Fitting a minibinder to cyclin-G-associated kinase

A protein surface that mixes oily side chains with positive charges poses a chemical problem: a binder has to cover the nonpolar groups without stranding the polar ones away from water. This site on the phosphatase tensin-type domain of human cyclin-G-associated kinase was such a surface, with leucine, phenylalanine and methionine lying alongside arginine, lysine and serine.

Target sequence: SVANYAKGDLDISYITSRIAVMSFPAEGVESALKNNIEDVRLFLDSKHPGHYAVYNLSPRTYRPSRFHNRVSECGWAARRAPHLHTLYNICRNMHAWLRQDHKNVCVVHCMDGRAASAVAVCSFLCFCRLFSTAEAAVYMFSMKRCPPGIWPSHKRYIEYMCDMVAEE

Starting minibinder, 69 residues: MKPYILTDAEIEKVAELYRDEFDADEVTVTQDDDGIVTITMRFRPNGSSSGDMPSITVRRRARPIAQYR

In silico complex, binder last:
């Protein structure tokens, strides 16, 4: 069956060489279909030992020691648009981490790794001035992972981020 | 303020940056007289050489290369 992959098939996509997006890392029987938190930890520890930070955009939590206490609880509910201030602070945090060491990687997740993750990552691509429009950033996200299904209000927040840094 | 104009060597480094960051198959970088840089990244689907090759184009103001990290 197409649905039954080898155990090493994690739901994680690299949007850039140092920014990855994944679905929620679950525990127990819930993890049987998608990401198991221990499998994610083993993968990340193998690929980026000591050099990854996790950004949890979901309303659910897990013990941060699972990822060596490098977990930011950036909480907004998937049904609510984030405040622009909150989005800006996430981008600043990600930028600071990436600037600390060239090996550092940001791993972003919400529940399904789609809309909320896309807003955060696309906003960051504009924040760091790799992209200048929301449309291009969202297209990159779509190519690297999946069409995120974002609302027009989500797109407007990404556009605000792009416009804010362009005024510099 | 006058726009920053990339040298040929800086243009090559910008192309390399976008190629490496996004794993693009082809990257072209051009710059107009106003200092606006156009970066086009192209991606080849696995096993396909016919049909469209998806691309993403970014336009932005040029900056010194040290600021792209």
């Amino acid at each position: 069956s197409v649905a039954n992959y080898a155990k090493g098939d994690l739901d994680i996509s690299y949007i850039t060489s140092r920014i990855a997006v994944m679905s929620f890392p679950a525990e127990g029987v819930e993890s049987a279909l998608k990401n198991n938190i221990e499998d994610v930890r083993l993968f990340l520890d193998s690929k980026h030992p000591g050099h990854y930070a996790v950004y949890n955009l979901s309303p659910r939590t897990y013990r941060p020691s699972r990822f060596h206490n490098r977990v930011s609880e950036c909480g907004w509910a998937a049904r609510r648009a984030p405040h622009l201030h909150t989005l800006y602070n996430i981008c600043r945090n990600m930028h600071a981490w990436l600037r600390q060491d060239h090996k550092n990687v940001c791993v972003v997740h919400c529940m399904d790794g789609r809309a909320a993750s896309a807003v955060a990552v696309c906003s960051f691509l504009c924040f760091c001035r790799l992209f200048s429009t929301a449309e291009a950033a969202v297209y990159m996200f779509s190519m690297k992972r999946c069409p995120p299904g974002i609302w027009p209000s989500h797109k407007r927040y990404i556009e605000y981020m792009c416009d804010m840094v362009a005024e510099e | 303020m006058k726009p920053y104009i990339l040298t040929d060597a800086e243009i090559e480094k910008v192309a390399e940056l976008y190629r490496d960051e996004f794993d693009a198959d082809e990257v072209t970088v051009t710059q107009d007289d106003d200092g606006i840089v156009t970066i086009t990244m192209r991606f080849r689907p696995n096993g396909s050489s016919s049909g469209d090759m998806p691309s993403i184009t970014v336009r932005r103001r040029a900056r010194p290369i040290a600021q792209y990290r």

All structures and binding effects here were computed rather than measured, and they may be mistaken.

At the start, the binder's first helix met the target around Ser17 and Leu130, while its second and third strands covered target Phe131, Met140 and Met143. Each variant was made from the best design so far.

I'd call Glu21Phe, in the first helix, neutral for predicted binding. The ring added contacts with target Thr16, Arg18, Ile19 and Leu130, and the backbone still bonded to target Ser17, but glutamate's side-chain hydrogen bond was gone. Gain and loss may have cancelled, and the edit was set aside.

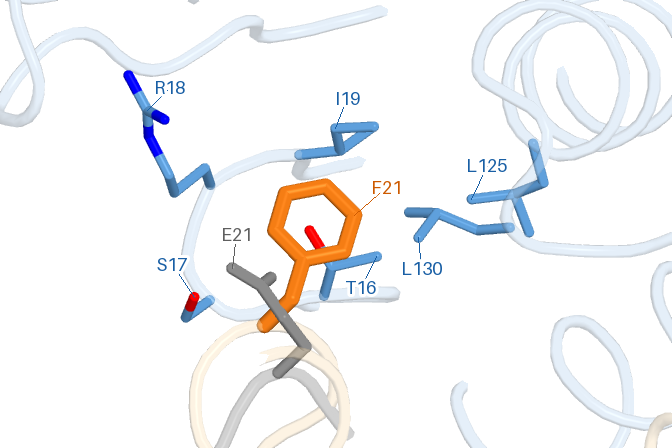
Glu21Phe near target Thr16, Ser17, Arg18 and Leu130, with the old side chain gray, the new one orange and target residues blue. Each close-up shows one of several predicted models, with close polar atoms joined by dashes; the description keeps to bonds found in a majority of the models.

If Arg19Lys, Phe43Tyr and Gln67Glu were made together, binding was expected to be far poorer. On the second strand, residue 43 exchanged target Met140 for Lys144, while helix residue 19 and tail residue 67 had no lasting contact before or after. Binder Ile56 also lost target Phe131. No single edit could be blamed, and none was kept.

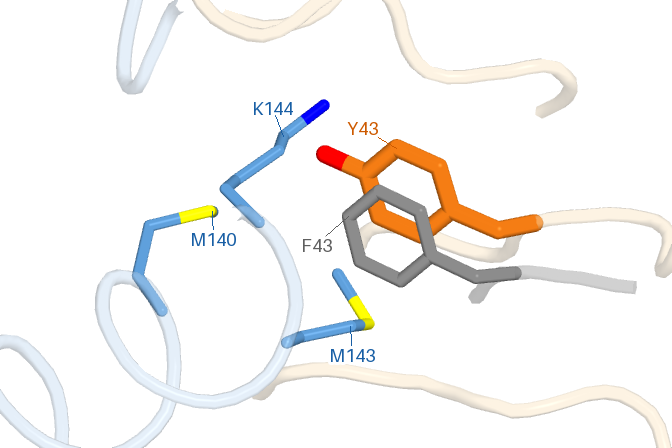
Phe43Tyr near target Met140, Met143 and Lys144.

With Glu21Leu, the modelled complex stayed about as stable as before. Leucine lay against target Thr16 and Leu130 but gave up the side-chain bond to target Ser17. Again, trading a polar contact for nonpolar ones brought no clear gain, so glutamate stayed.

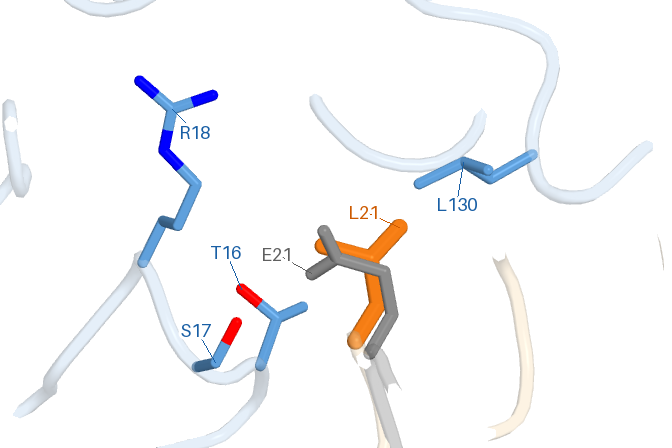
Glu21Leu near target Thr16, Ser17, Arg18 and Leu130.

I'd call the combination of Glu21Phe, Ile56Val and Arg60Leu a narrow winner for predicted binding. Binder Phe21 covered target Thr16, Arg18 and Leu130. On the third strand, Val56 retained isoleucine's contacts with target Phe131, Tyr139, Met140 and Met143, while Leu60 gave up a hydrogen bond to the backbone of target Arg129 and only grazed that loop. Removing a positive charge beside an arginine may have helped, but this was not tested alone. All three edits were carried forward.

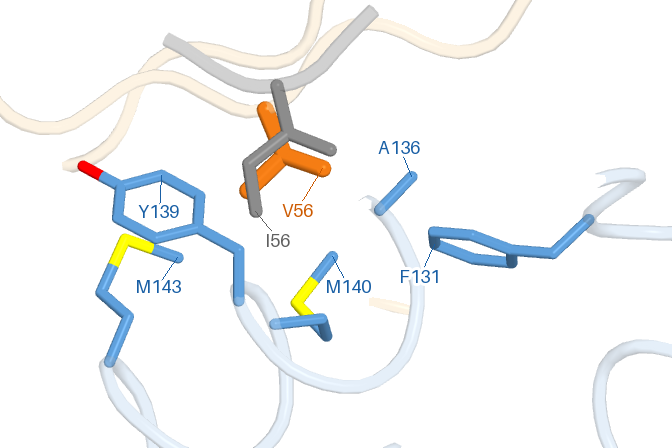
Ile56Val near target Phe131, Tyr139, Met140 and Met143.

If Thr40Val was added, binding was predicted to be comparable. Neither side chain at this second-strand position engaged the target, and new contacts from the binder's tail brought no evident benefit. Threonine stayed.

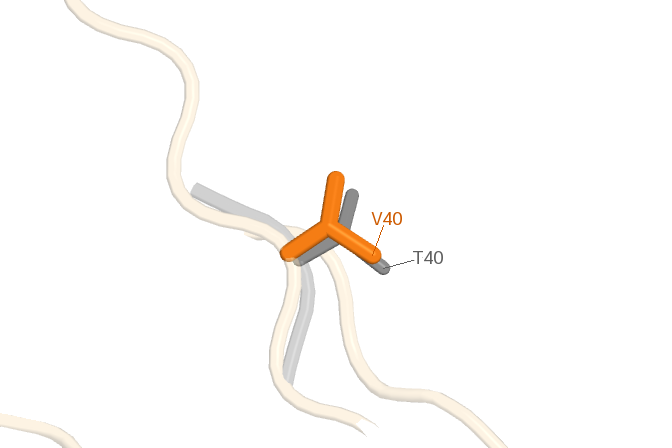
Thr40Val, with no target residue close enough to draw.

After Thr28Ser, the computed complex held much as before. Both residues at this first-strand position stood clear of the target, so the missing methyl group presumably mattered little. The edit was dropped.

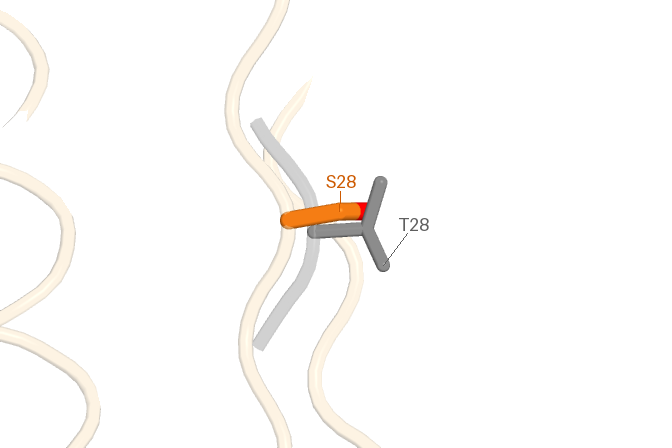
Thr28Ser, with no target residue within drawing range.

I'd call Phe43Tyr on its own a slight winner for predicted binding, and it was kept. The ring, now bearing a hydroxyl, stayed against target Met143 and Lys144 but left Met140, which did not explain the gain. This edit had earlier belonged to a much poorer variant, showing why a group's result cannot be assigned to each member.

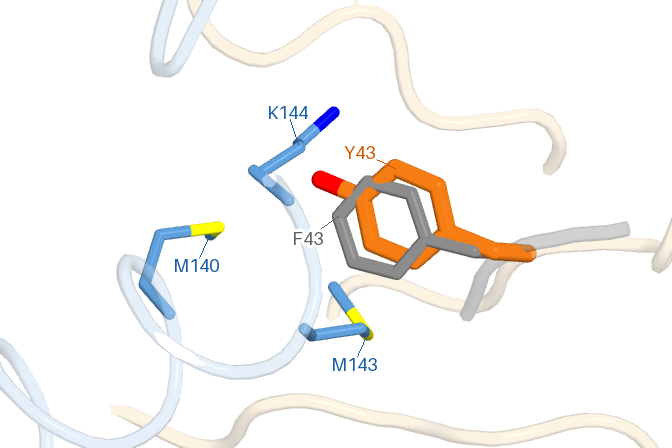
Phe43Tyr beside target Met140, Met143 and Lys144.

If Phe22Leu was made in the first helix, predicted binding was far poorer. Phenylalanine had reached target Thr16, Leu125, Leu130, Phe131 and Met140. The replacement lost both target leucines, although its backbone still bonded to target Lys144. The smaller side chain probably left a hydrophobic hollow underfilled, and the ring was retained.

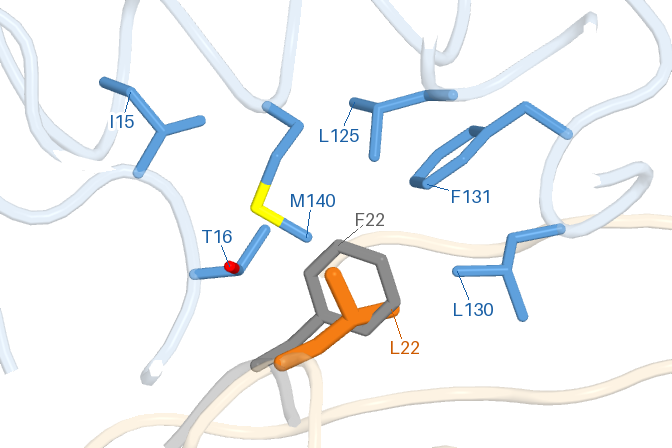
Phe22Leu among target Thr16, Leu125, Leu130, Phe131 and Met140.

Arg63Trp left the modelled complex about as strong as before. This loop arginine had rested against target Arg129 despite their like charges, whereas tryptophan found no steady partner. Relief of repulsion may have offset the lost contact, and arginine stayed.

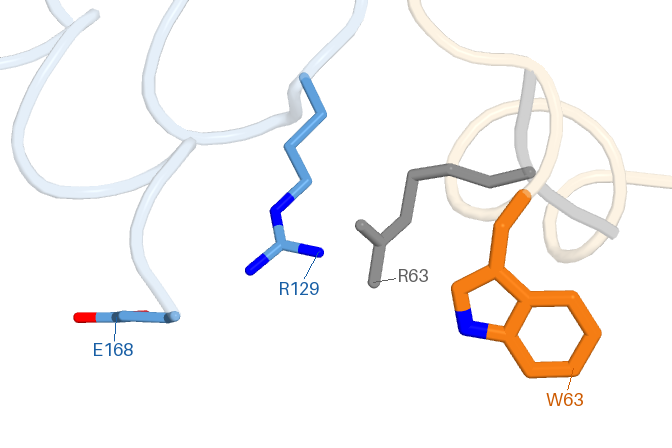
Arg63Trp with target Arg129 and Glu168.

I'd call Phe21Ser, Gln67Met and Arg69His together neutral for predicted binding. Serine lost the ring's contacts but preserved the backbone-to-backbone bond with target Ser17, suggesting that the ring was dispensable. In the binder's tail, Met67 brushed target Cys128 and Arg129, while residue 69 lost target Arg99. None was adopted.

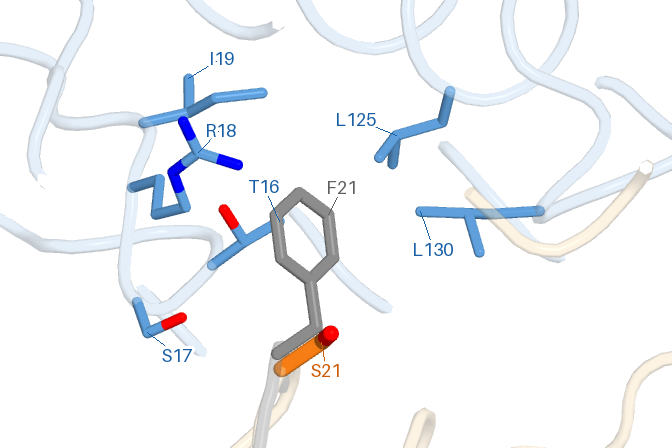
Phe21Ser near target Thr16, Ser17, Arg18 and Leu130.

If Leu60Tyr was made, binding was expected to be much poorer. In the best design so far, this leucine had settled against target Leu130, Phe131 and Ser132, and tyrosine held none of those contacts. Its long, rigid ring probably could not fit against the loop, so leucine remained.

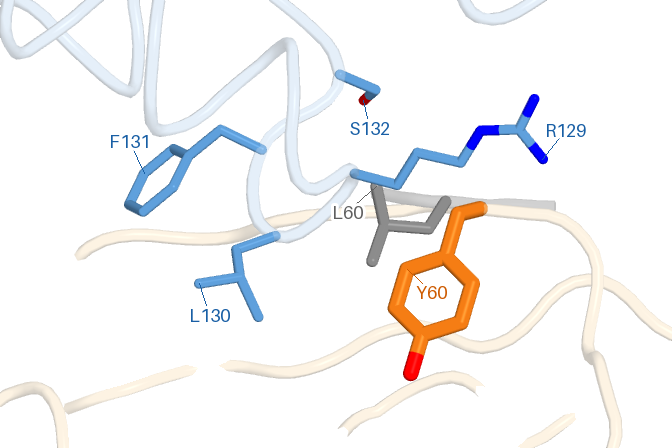
Leu60Tyr near target Arg129, Leu130, Phe131 and Ser132.

Owing to Asp23Met, Met53Tyr and Pro54Arg, the modelled complex strengthened slightly. In the loop after the binder's helix, Met23 reached target Tyr14 and Thr16 as well as Ser17, aspartate's only partner. On the third strand, Arg54 leaned on target Met143, which proline had only skimmed, while loop residue 53 remained out of contact. The long side chains at 23 and 54 plausibly covered more surface, though the credit could not be divided. All three were kept.

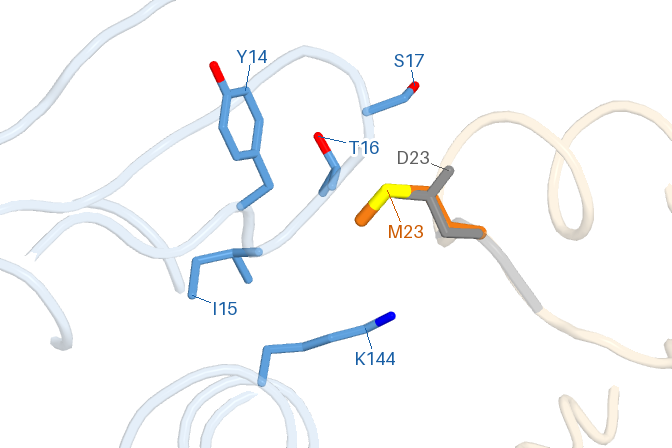
Asp23Met near target Tyr14, Thr16 and Ser17.

I'd call Phe21Arg neutral for computed binding. Arginine kept target Thr16 and the backbone bond to Ser17, but lost Leu130 and brought its charge close to target Arg18. Tolerance of even this change suggested that the backbone mattered most here. Phenylalanine stayed.

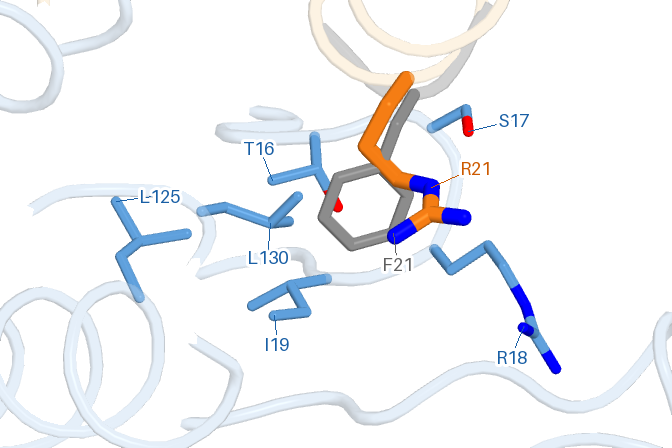
Phe21Arg near target Thr16, Ser17, Arg18 and Leu130.

If Ala9Ser was made, expected binding was comparable. This part of the first helix had no steady hold on the target with either residue, and added contacts from binder Tyr68 made no clear difference. Alanine was retained.

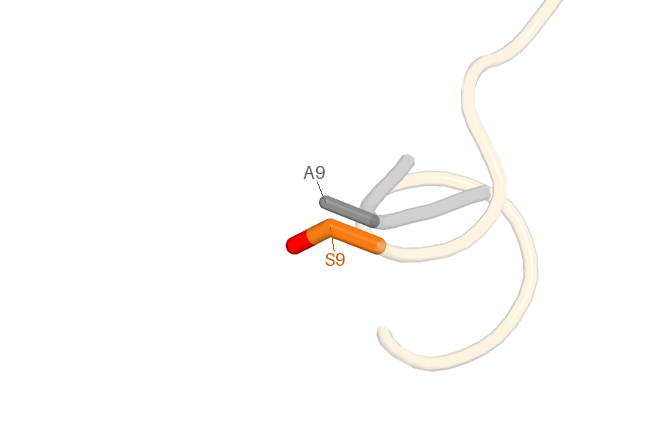
Ala9Ser, with no target residue near enough to show.

Owing to Tyr18Met, the predicted complex weakened greatly. This helix tyrosine had both pressed against target Leu130 and hydrogen-bonded to its backbone. Methionine, lacking the hydroxyl, lost the bond and made only glancing contact. Binder Met41 also lost target Phe131 and Met140, suggesting that tyrosine helped seat the wider interface. The edit was rejected.

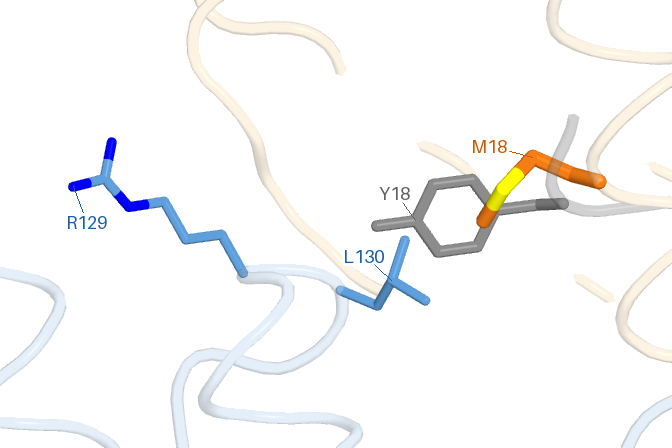
Tyr18Met near target Arg129 and Leu130.

I'd call Ser55Gln, on the third strand, neutral for predicted binding. Both side chains merely brushed target Tyr139. Binder Leu60 lost its contacts with the target loop without an evident penalty, a warning that contacts alone did not account for every outcome. Serine stayed.

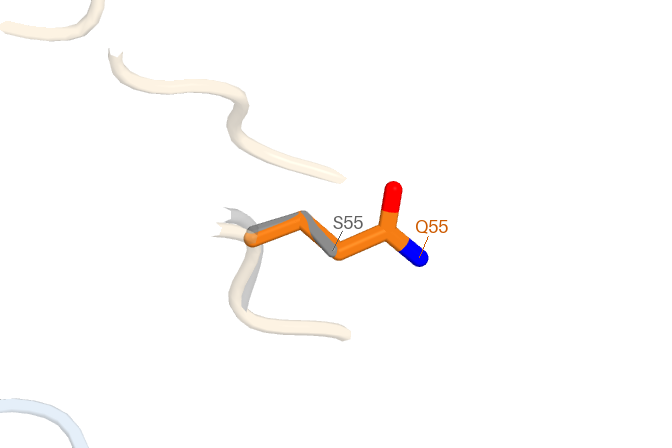
Ser55Gln, with no target residue close enough to draw.

If Tyr68Trp was made in the tail, binding was predicted to be slightly better, and the edit was carried forward. Tyrosine had lacked a steady contact, whereas the larger ring just reached target Leu130. Binder Arg63 also gained a hydrogen bond to the backbone of target Arg129. Either small change might have contributed.

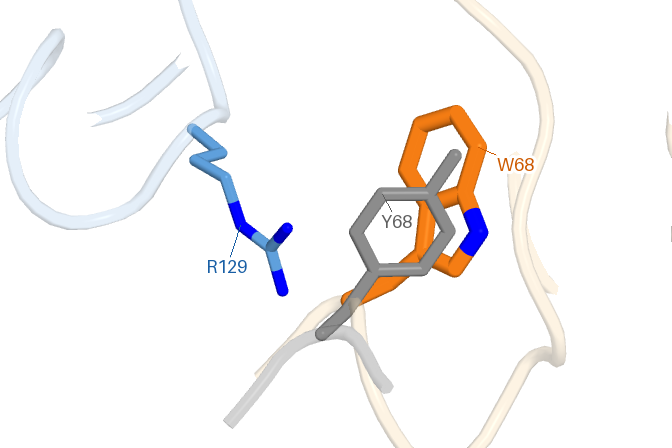
Tyr68Trp near target Arg129.

With Phe21Leu, Tyr43Phe and Gln67Glu, the modelled complex remained about as stable. Binder Leu21 kept target Leu130 and the backbone bond to Ser17, and binder residue 67 still grazed target Arg129. Either ring at 43 now covered target Met140, Met143 and Lys144, consistent with a modest role for the hydroxyl. These edits were not kept.

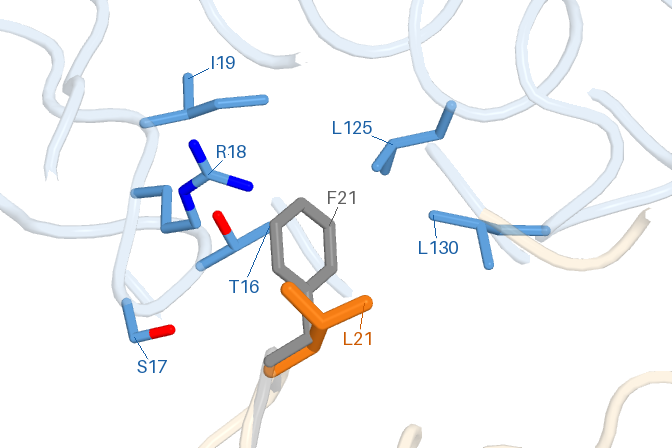
Phe21Leu near target Thr16, Ser17, Arg18 and Leu130.

I'd call the set of Arg54Val, Leu60Val and Trp68Tyr a loser for predicted binding. Binder Val54 added target Tyr139, but the shorter Val60 lost target Leu130 and Ser132, keeping only Phe131. Restoring binder Tyr68 undid a slightly favorable edit, and the hydrogen bond from binder Arg63 disappeared. The losses at 60 and 68 offered a plausible but unproven explanation, and the variant was discarded.

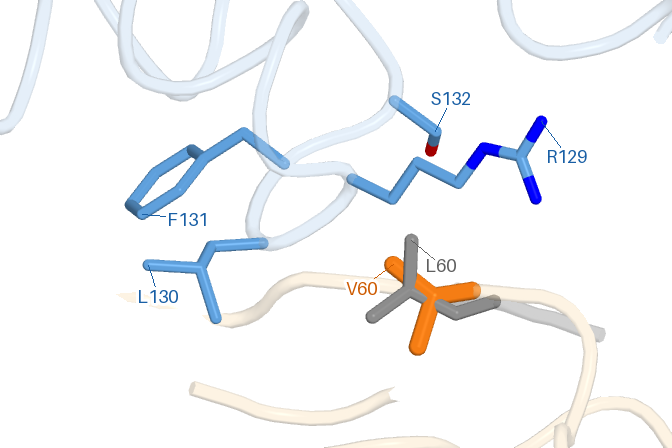
Leu60Val near target Arg129, Leu130, Phe131 and Ser132.

The best design overall carried Glu21Phe, Asp23Met, Phe43Tyr, Met53Tyr, Pro54Arg, Ile56Val, Arg60Leu and Tyr68Trp. Its slight gains added up to far better predicted binding than the start, with a confidently modelled interface.

Final sequence: MKPYILTDAEIEKVAELYRDFFMADEVTVTQDDDGIVTITMRYRPNGSSSGDYRSVTVRLRARPIAQWR

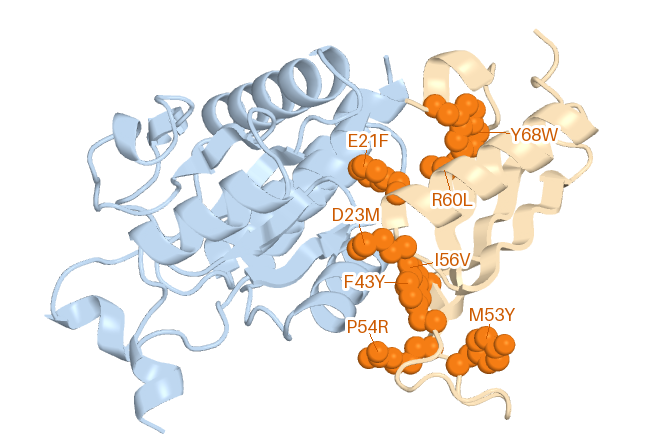
The final complex, with the target pale blue, the binder pale orange and side chains that differ from the start as orange spheres.

For this target, the predictions favored two aromatic anchors on the binder's helix: Tyr18, bonding to the backbone of target Leu130, and Phe22, lying among target Leu125, Leu130, Phe131 and Met140. On the strands, they favored leucine at 60 against the target loop and, slightly, tyrosine over phenylalanine at 43. Nonpolar binder residues at 41, 56 and 58 covered target Phe131. Around this core, tryptophan at 68 gave a small predicted gain, as did the group that placed long side chains at 23 and 54.

Binder position 21 accepted varied side chains, all of which kept the backbone bond to target Ser17, and single edits away from the interface changed little. What the predictions argued against most strongly was replacing either helix anchor with a smaller, nonaromatic side chain, or putting a bulky tyrosine at 60.